User: How does this nanobody sit on its target, a glutaredoxin-like domain (DUF836) from Psychrobacter?

Target: MTDITTTRQLIMQQAQLKLDSDNAEKTWFLLGTVGCHLCDEAENTLRLFSSVTATAIEKVDIADFDEDFMMQFATIIPVVLTPTQQINHPFSVVDLMAWQ

Starting nanobody: QWQLVESGGGLVQAGGSLRLSCTASGFTISDYNMGWYRQTAGNEREWVAFIIISGIAFYADSVKGRFTISRDNAKNTVYLQMNSLKPEDTAVYYCAAGEPGKPMTTNYNIDYWGQGTPVTVSS

Predicted structure:
Amino acid sequence: MTDITTTRQLIMQQAQLKLDSDNAEKTWFLLGTVGCHLCDEAENTLRLFSSVTATAIEKVDIADFDEDFMMQFATIIPVVLTPTQQINHPFSVVDLMAWQ
Amino acid sequence: QWQLVESGGGLVQAGGSLRLSCTASGFTISDYNMGWYRQTAGNEREWVAFIIISGIAFYADSVKGRFTISRDNAKNTVYLQMNSLKPEDTAVYYCAAGEPGKPMTTNYNIDYWGQGTPVTVSS
């Protein structure tokens, strides 16, 4: 039920990111967890996208969050949260370019 | 026709261990995200653990470090190993299967539920 703005705020607070940074509000988050091979593949895709677009990217381990957050994302990771969109696996660099 | 059948519940002393089993028929568990939930009288079912299709496990804070979820695809069975049991773990335990790509919240996206197996942990 949580919208993207609220979810992004929880991530920034929980990950101890600086909330007053201009880049924090433009950062794309990759939601996943340790040992997730699809998440590793998604990270490679997102890093390639970042190398072309200079988009700031931050990995988020959902196991660091409370039960409600884990229940929301555990069965659908990897997930990309842009400032305005949730992009679920599968996605390609071309898919990511459409959302910049 | 689908079915999930839990077994392995019973009465155990605090500090003890139990292993719950959940065997599926009518569908293949490796195609689903699998979970364990538990319920005490007068309360909503609470999440205990997930094992997702890739094999990664997630746990509720109250059981982390004490419980281990696993699966054996050849036997079409999911397990919950419960160690260091506390009286607070007393509940009816339910196995659940959810479609991949959907969140497994307590009220949505659970395709199959087991009948439940009661666990009592005496003090």
């Amino acid at each position: 039920m949580t919208d993207i703005t609220t979810t992004r705020q929880l991530i920034m607070q929980q990950a101890q990111l600086k909330l007053d940074s201009d880049n924090a509000e433009k950062t794309w988050f990759l939601l996943g967890t340790v040992g997730c091979h699809l998440c590793d593949e998604a990270e490679n895709t997102l890093r390639l996208f970042s190398s072309v677009t200079a988009t700031a990217i931050e990995k988020v381990d959902i196991a660091d969050f409370d039960e409600d957050f884990m229940m929301q994302f555990a069965t659908i990771i990897p997930v990309v949260l842009t400032p305005t969109q949730q992009i679920n696996h599968p996605f390609s660099v071309v898919d990511l370019m459409a959302w910049q | 026709q689908w079915q999930l059948v839990e077994s392995g519940g019973g009465l155990v002393q605090a500090g003890g261990s139990l292993r719950l089993s959940c065997t599926a028929s009518g569908f293949t568990i490796s195609d689903y995200n699998m979970g364990w939930y538990r319920q005490t009288a007068g309360n909503e079912r609470e999440w205990v653990a997930f094992i997702i299709i890739s094999g990664i496990a997630f746990y509720a804070d109250s059981v982390k470090g004490r419980f281990t979820i696993s699966r054996d695809n050849a036997k079409n069975t999911v397990y919950l190993q419960m160690n260091s049991l506390k009286p607070e773990d007393t509940a009816v335990y339910y196995c659940a299967a959810g479609e991949p790509g959907k969140p497994m919240t307590t009220n949505y996206n659970i395709d199959y539920w087991g009948q439940g197996t009661p666990v009592t942990v005496s003090s």

Advisor: With each chain numbered sequentially, the binder's Asn33, Phe50, Ile52, Lys102 and Met104 gather around Thr75 in a target loop. CDR2 also reaches target Thr33 through Cys36, while framework Trp47 lies against the target's helical Glu67, Met70 and Met71. All structures and binding changes here are computed, and none is confirmed by measurement.

User: For the first round, say whether G101H raises binding.

Advisor: It doesn't; predicted binding is flat. Gly101 in CDR3 only grazes target Thr75 and Ile76. Histidine makes a backbone-to-backbone hydrogen bond with Thr75, which doesn't use its side chain. The starting design remains the template, meaning the best design so far.

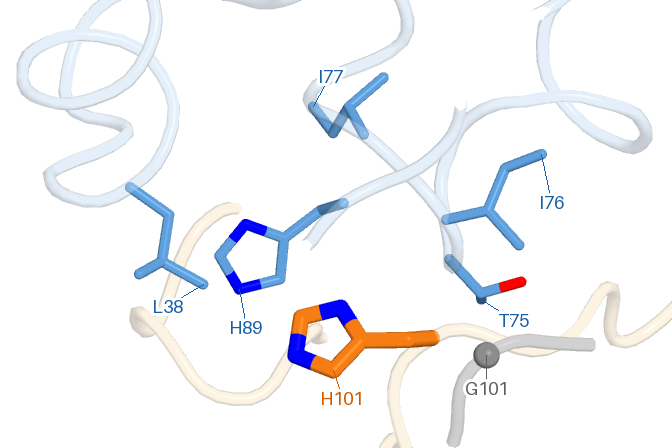
G101H near target Thr75 and Ile76, with the old residue gray, the new one orange and target residues blue. Each close-up shows one of several predicted models, with close polar atoms joined by dashes; only those that persist from model to model count as bonds in the text.

User: Does F58L lose or gain affinity relative to the template?

Advisor: It loses a great deal of predicted affinity. Phe58 in CDR2 rests against target Thr33, Ile62 and Ala74, and with leucine the binder cannot be placed reliably. This largely nonpolar patch probably suits a broad, flat ring, and Phe58 stays.

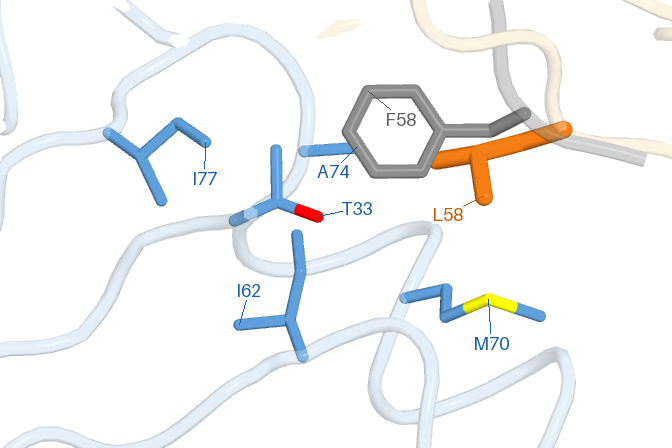
F58L beside target Thr33, Ile62 and Ala74.

User: Would P103N make the binder better?

Advisor: Probably not; it is predicted to be worse. Pro103 in CDR3 lies against target Gln72 and Ile76, whereas asparagine leaves the binding geometry uncertain. Losing the ring may cost packing, so the template is unchanged.

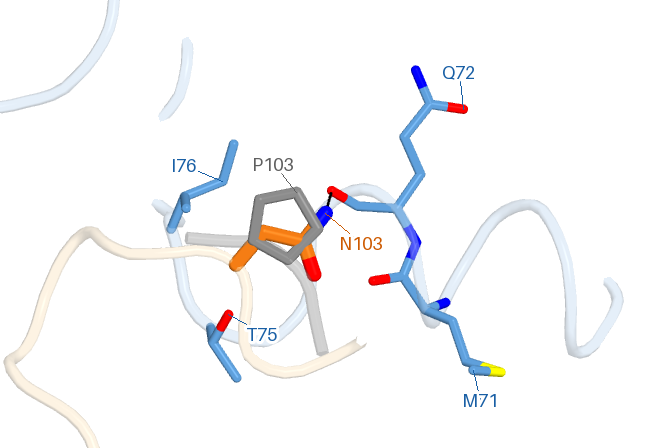
P103N beside target Gln72 and Ile76.

User: P100Q with P103H: good idea or bad idea?

Advisor: Good idea; predicted affinity rises sharply. In CDR3, Pro100 has no stable contact, but Gln100 touches target Leu38 and hydrogen-bonds to the Ile77 backbone. His103 keeps proline's contacts and adds a hydrogen bond to the backbone of target Gln72. Binder Ile56 loses touch with target Cys36. Pairing with exposed backbone plausibly explains the gain, though neither mutation can be credited alone. Both enter the template.

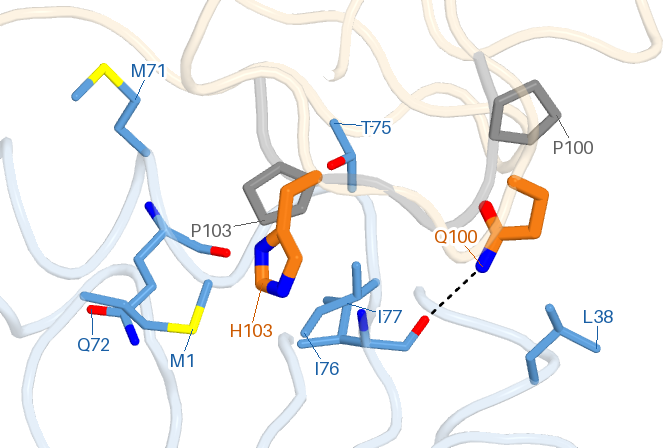
P100Q and P103H among target Leu38, Gln72, Ile76 and Ile77.

User: Does Q100P with H103D reduce binding?

Advisor: Yes, modelled binding falls steeply. The pair removes the side chains that hydrogen-bond to target Ile77 and Gln72, and no dependable complex emerges. Neither mutation is kept.

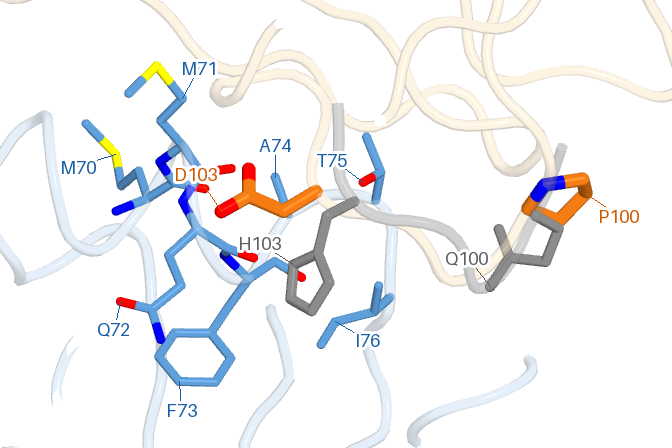
Q100P and H103D, overlaid on the template's pose, with target Gln72 and Ile76.

User: Is H103D alone expected to increase affinity?

Advisor: No; a large decrease is expected, even with Gln100 present. The variant's placement is uncertain, but aspartate lacks histidine's ring and cannot normally donate a side-chain hydrogen bond, so it probably fits poorly against target Ile76 and the Gln72 backbone. His103 stays.

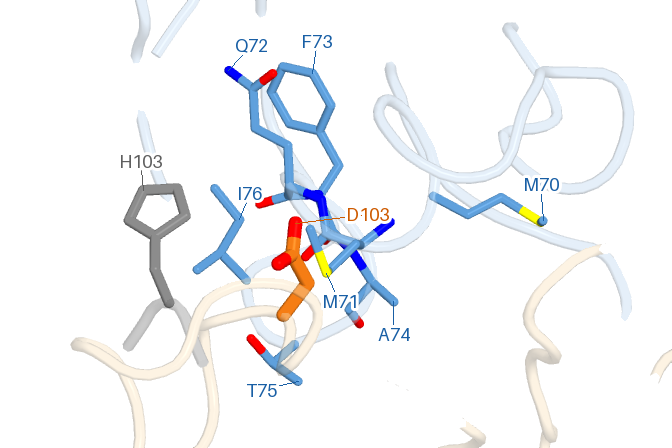
H103D, overlaid on the template's pose, near target Gln72 and Ile76.

User: Say whether M104D raises binding.

Advisor: It doesn't; it greatly lowers predicted binding and leaves the complex ill-defined. Met104 in CDR3 leans on target Thr75, a contact that a short, charged side chain may be unable to replace. The template keeps methionine.

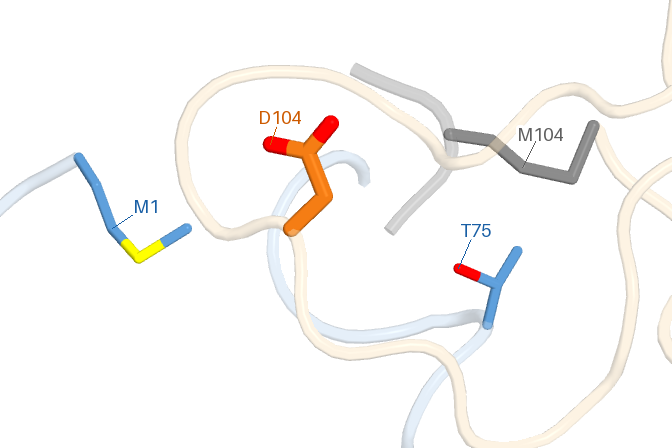
M104D, overlaid on the template's pose, with target Met1 and Thr75.

User: Does combining N33D, F58Y and M104T lose or gain affinity?

Advisor: It loses heavily in the prediction and is dropped. In the template, Asn33 in CDR1 hydrogen-bonds to the backbone of target Thr75, Met104 touches that threonine, and Phe58's patch now includes target Met70. The variant has no reliable placement. The added charge, the ring hydroxyl or the shortened side chain could each contribute.

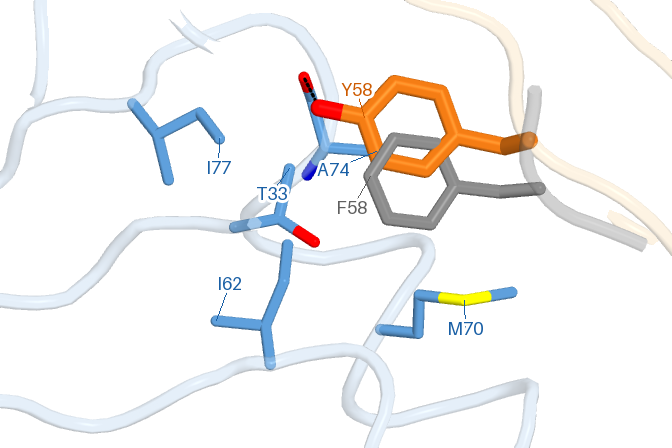
F58Y among target Thr33, Ile62, Met70 and Ala74.

User: Would H103D with Y108E make the binder better?

Advisor: Probably not; the prediction is far worse, with no settled binding mode. Tyr108 in CDR3 has no consistent target contact, and replacing it fails to rescue H103D, which is already costly alone. Both are discarded.

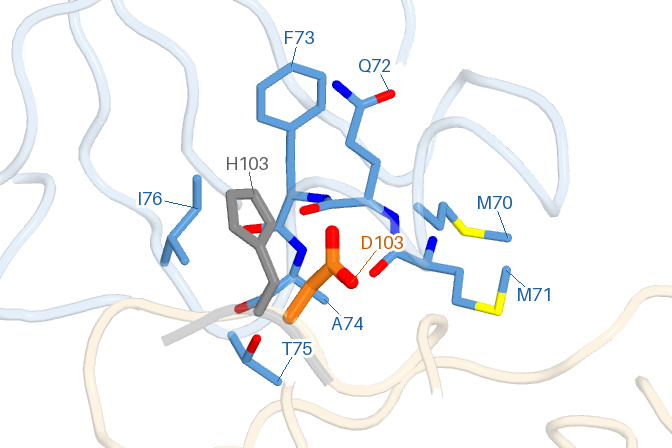
H103D, overlaid on the template's pose, beside target Gln72, Thr75 and Ile76.

User: I53Y, I56V and T106P together: good idea or bad idea?

Advisor: Good idea; computed affinity rises. In CDR2, Ile53 only brushes target Leu38, while Tyr53 rests on it and hydrogen-bonds to its backbone. Val56 preserves the contacts with target Thr33 and Gly35, and binder Ser54 gains a hydrogen bond to the Gly35 backbone. CDR3 position 106 has no steady contact either way. The closer CDR2 fit is a likely cause, although this round isolates no mutation. All three join the template.

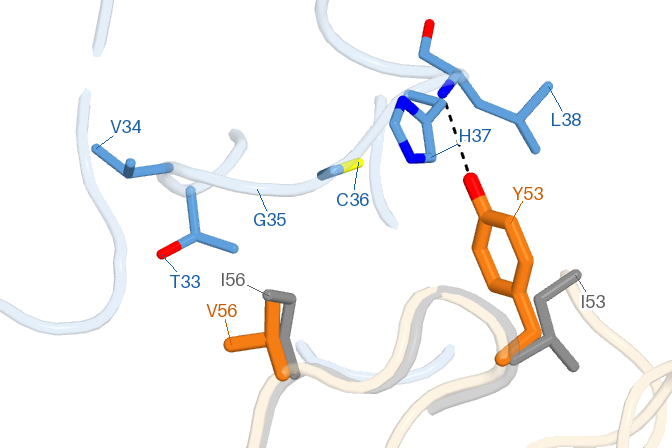
I53Y and I56V along target Thr33, Gly35 and Leu38.

User: Does S54N with P106A reduce binding?

Advisor: Yes, predicted binding drops greatly. Yet Asn54 keeps the hydrogen bond to target Gly35, and Ala106, like proline, has no lasting contact. Elsewhere, binder Phe58 loses target Met70 and binder Gln100 stops packing against target Leu38. The loops may shift, but contacts at the mutated sites don't explain the drop. The template stands.

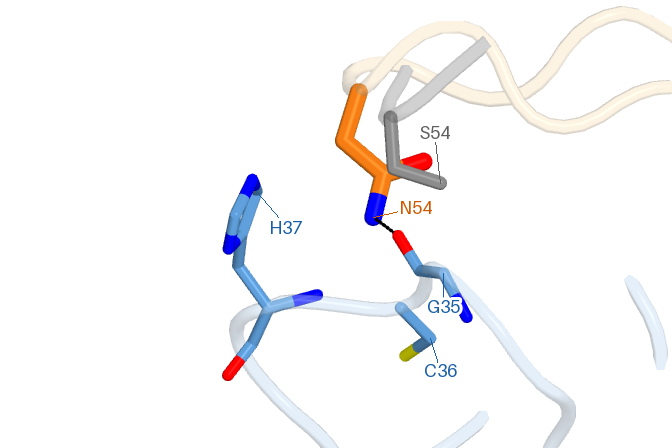
S54N beside target Gly35, Cys36 and His37.

User: Are V56L, Q100A and H103P together expected to increase affinity?

Advisor: No; a large decrease is expected, and the binder's position becomes doubtful. Alanine and proline cannot make the side-chain hydrogen bonds to target Ile77 and Gln72, while leucine changes the shape facing target Thr33 and Gly35. Their effects cannot be separated, and none is kept.

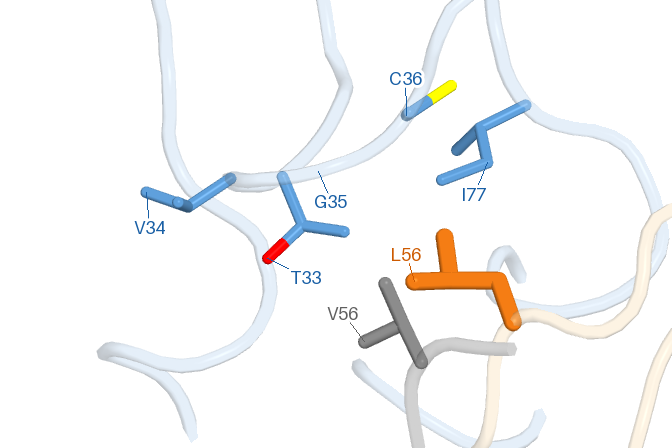
V56L near target Thr33 and Gly35.

User: Say whether N33H with K102W raises binding.

Advisor: It doesn't; modelled binding is much lower, without a trustworthy arrangement. Binder Asn33 and Lys102 both form hydrogen bonds with target Thr75. Bulkier rings might crowd that site, and the template retains both original residues.

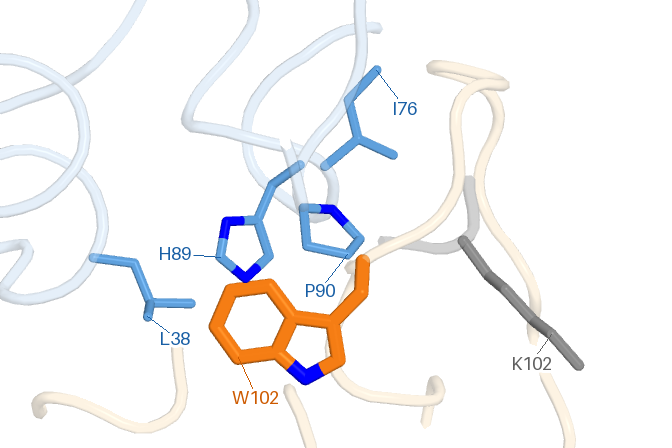
K102W, overlaid on the template's pose, near target Leu38, Ile76, His89 and Pro90.

User: Does N109D lose or gain affinity in this round?

Advisor: It gains predicted affinity. Neither asparagine nor aspartate at this CDR3 position touches the target steadily, so contacts don't explain why. An effect on loop shape or overall charge is possible. Asp109 goes into the template.

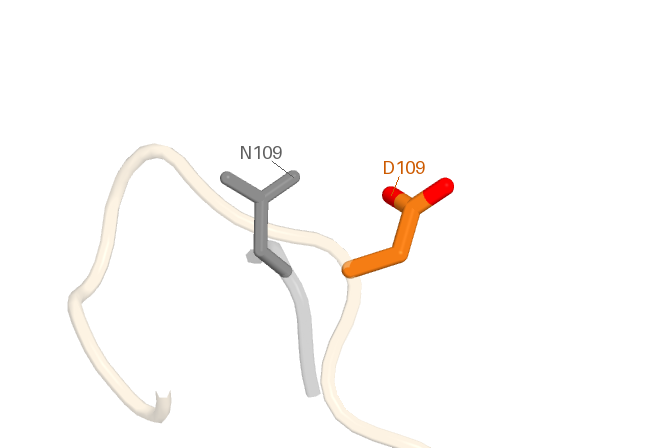
N109D, with no target residue close enough to be drawn.

User: Would T105W make the binder better?

Advisor: Probably not; predicted binding is about the same. Thr105 in CDR3 skims target Met71, whereas tryptophan spreads across target Met1, Met71 and Gln72. Extra contact need not bring a net benefit, and Thr105 stays.

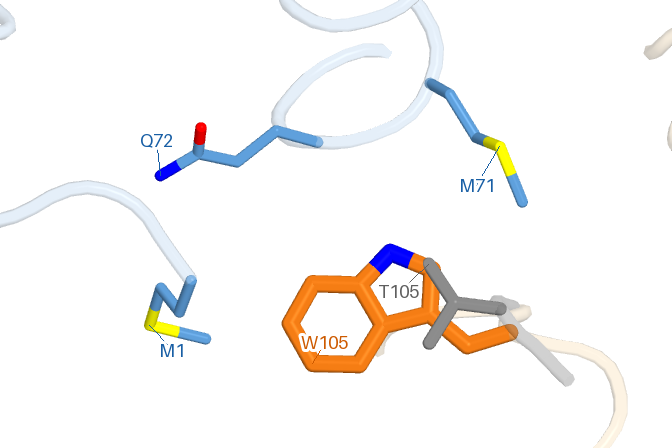
T105W with target Met1, Met71 and Gln72.

User: Y53L, F58N and Y59F: good idea or bad idea?

Advisor: Bad idea; computed binding drops sharply, and the interface is unresolved. Leucine lacks Tyr53's hydroxyl, and that tyrosine now hydrogen-bonds to the backbone of target His37 and Leu38. Asn58 offers a small polar group to the patch around target Ile62. Both plausibly matter more than changing Tyr59, which only grazes target Met70. All are dropped.

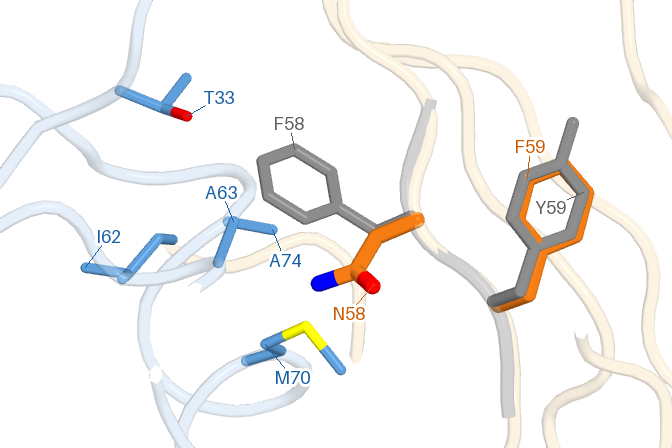
F58N and Y59F, overlaid on the template's pose, near target Ile62 and Met70.

User: Do Y53S, Y59G and M104G together reduce binding?

Advisor: Yes, a severe reduction is predicted, with no clear way for the binder to sit. The mutations strip away bulk facing target Leu38, Met70 and Thr75, respectively, and the glycines may also loosen the loops. The template is unchanged.

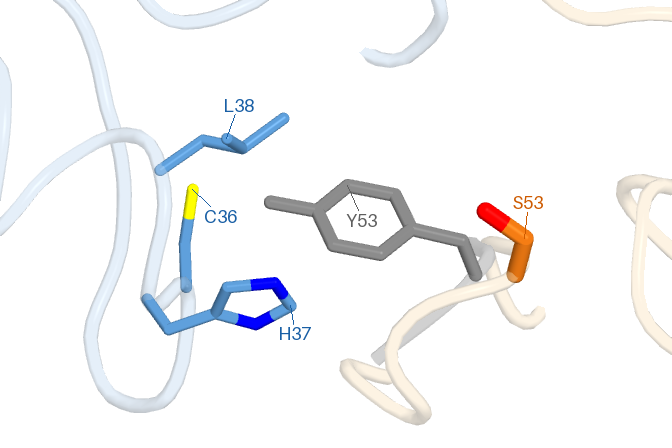
Y53S beside target Cys36, His37 and Leu38.

User: Is N33D with Y53Q expected to increase affinity?

Advisor: No; a large decrease is expected, and the new contacts are uncertain. Aspartate lacks Asn33's amide donor for the backbone of target Thr75, and glutamine lacks Tyr53's ring for covering target Leu38. Either could be responsible, and neither is kept.

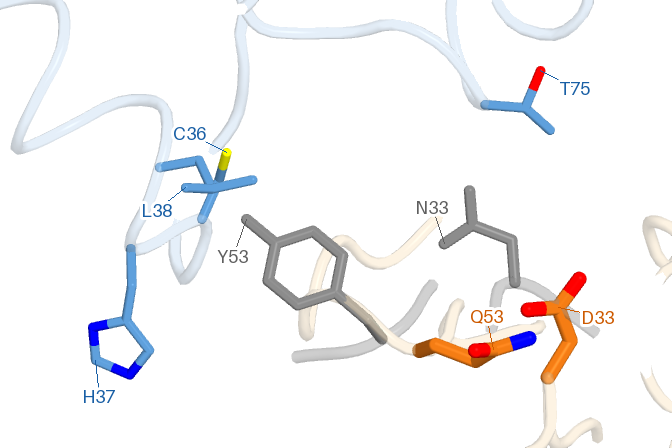
N33D and Y53Q with target His37, Leu38 and Thr75.

User: Which design comes out best overall?

Advisor: The template carrying I53Y, I56V, P100Q, P103H, T106P and N109D. It is predicted to bind far better than the start, and its interface is modelled with confidence.

Final nanobody: QWQLVESGGGLVQAGGSLRLSCTASGFTISDYNMGWYRQTAGNEREWVAFIIYSGVAFYADSVKGRFTISRDNAKNTVYLQMNSLKPEDTAVYYCAAGEQGKHMTPNYDIDYWGQGTPVTVSS

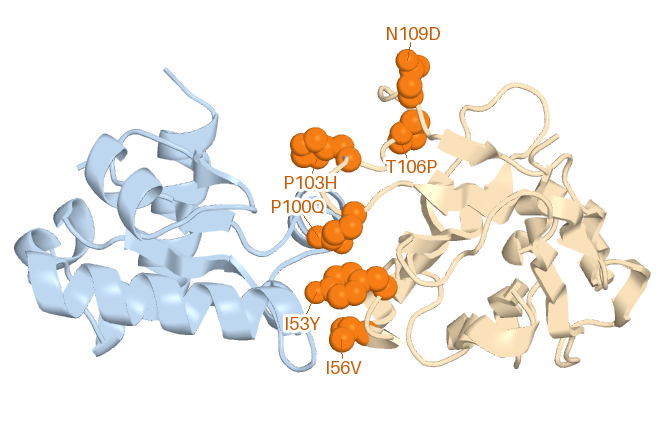
The final complex, with the target pale blue, the binder pale orange and side chains that differ from the start as orange spheres.

User: What does this target want from a binder?

Advisor: The predictions favor close packing combined with hydrogen bonds to the target's backbone. Single mutations most clearly support the binder's aromatic Phe58 near target Ile62, a ring such as His103 against target Gln72 and Ile76, and the long, uncharged Met104 on target Thr75.

Combined mutations suggest keeping amides at binder positions 33 and 100 for the backbone of target Thr75 and Ile77, with Tyr53 and the smaller Ser54 and Val56 along target Thr33 through Leu38. Binder Trp47 and Phe50 supply aromatic packing but are untested. Away from the contacts, Asp109 is favored, and possibly Pro106.

The predictions argue against aspartate at binder positions 103 and 104 and against shrinking Phe58, and they show no benefit from the larger side chains tried at 101 and 105.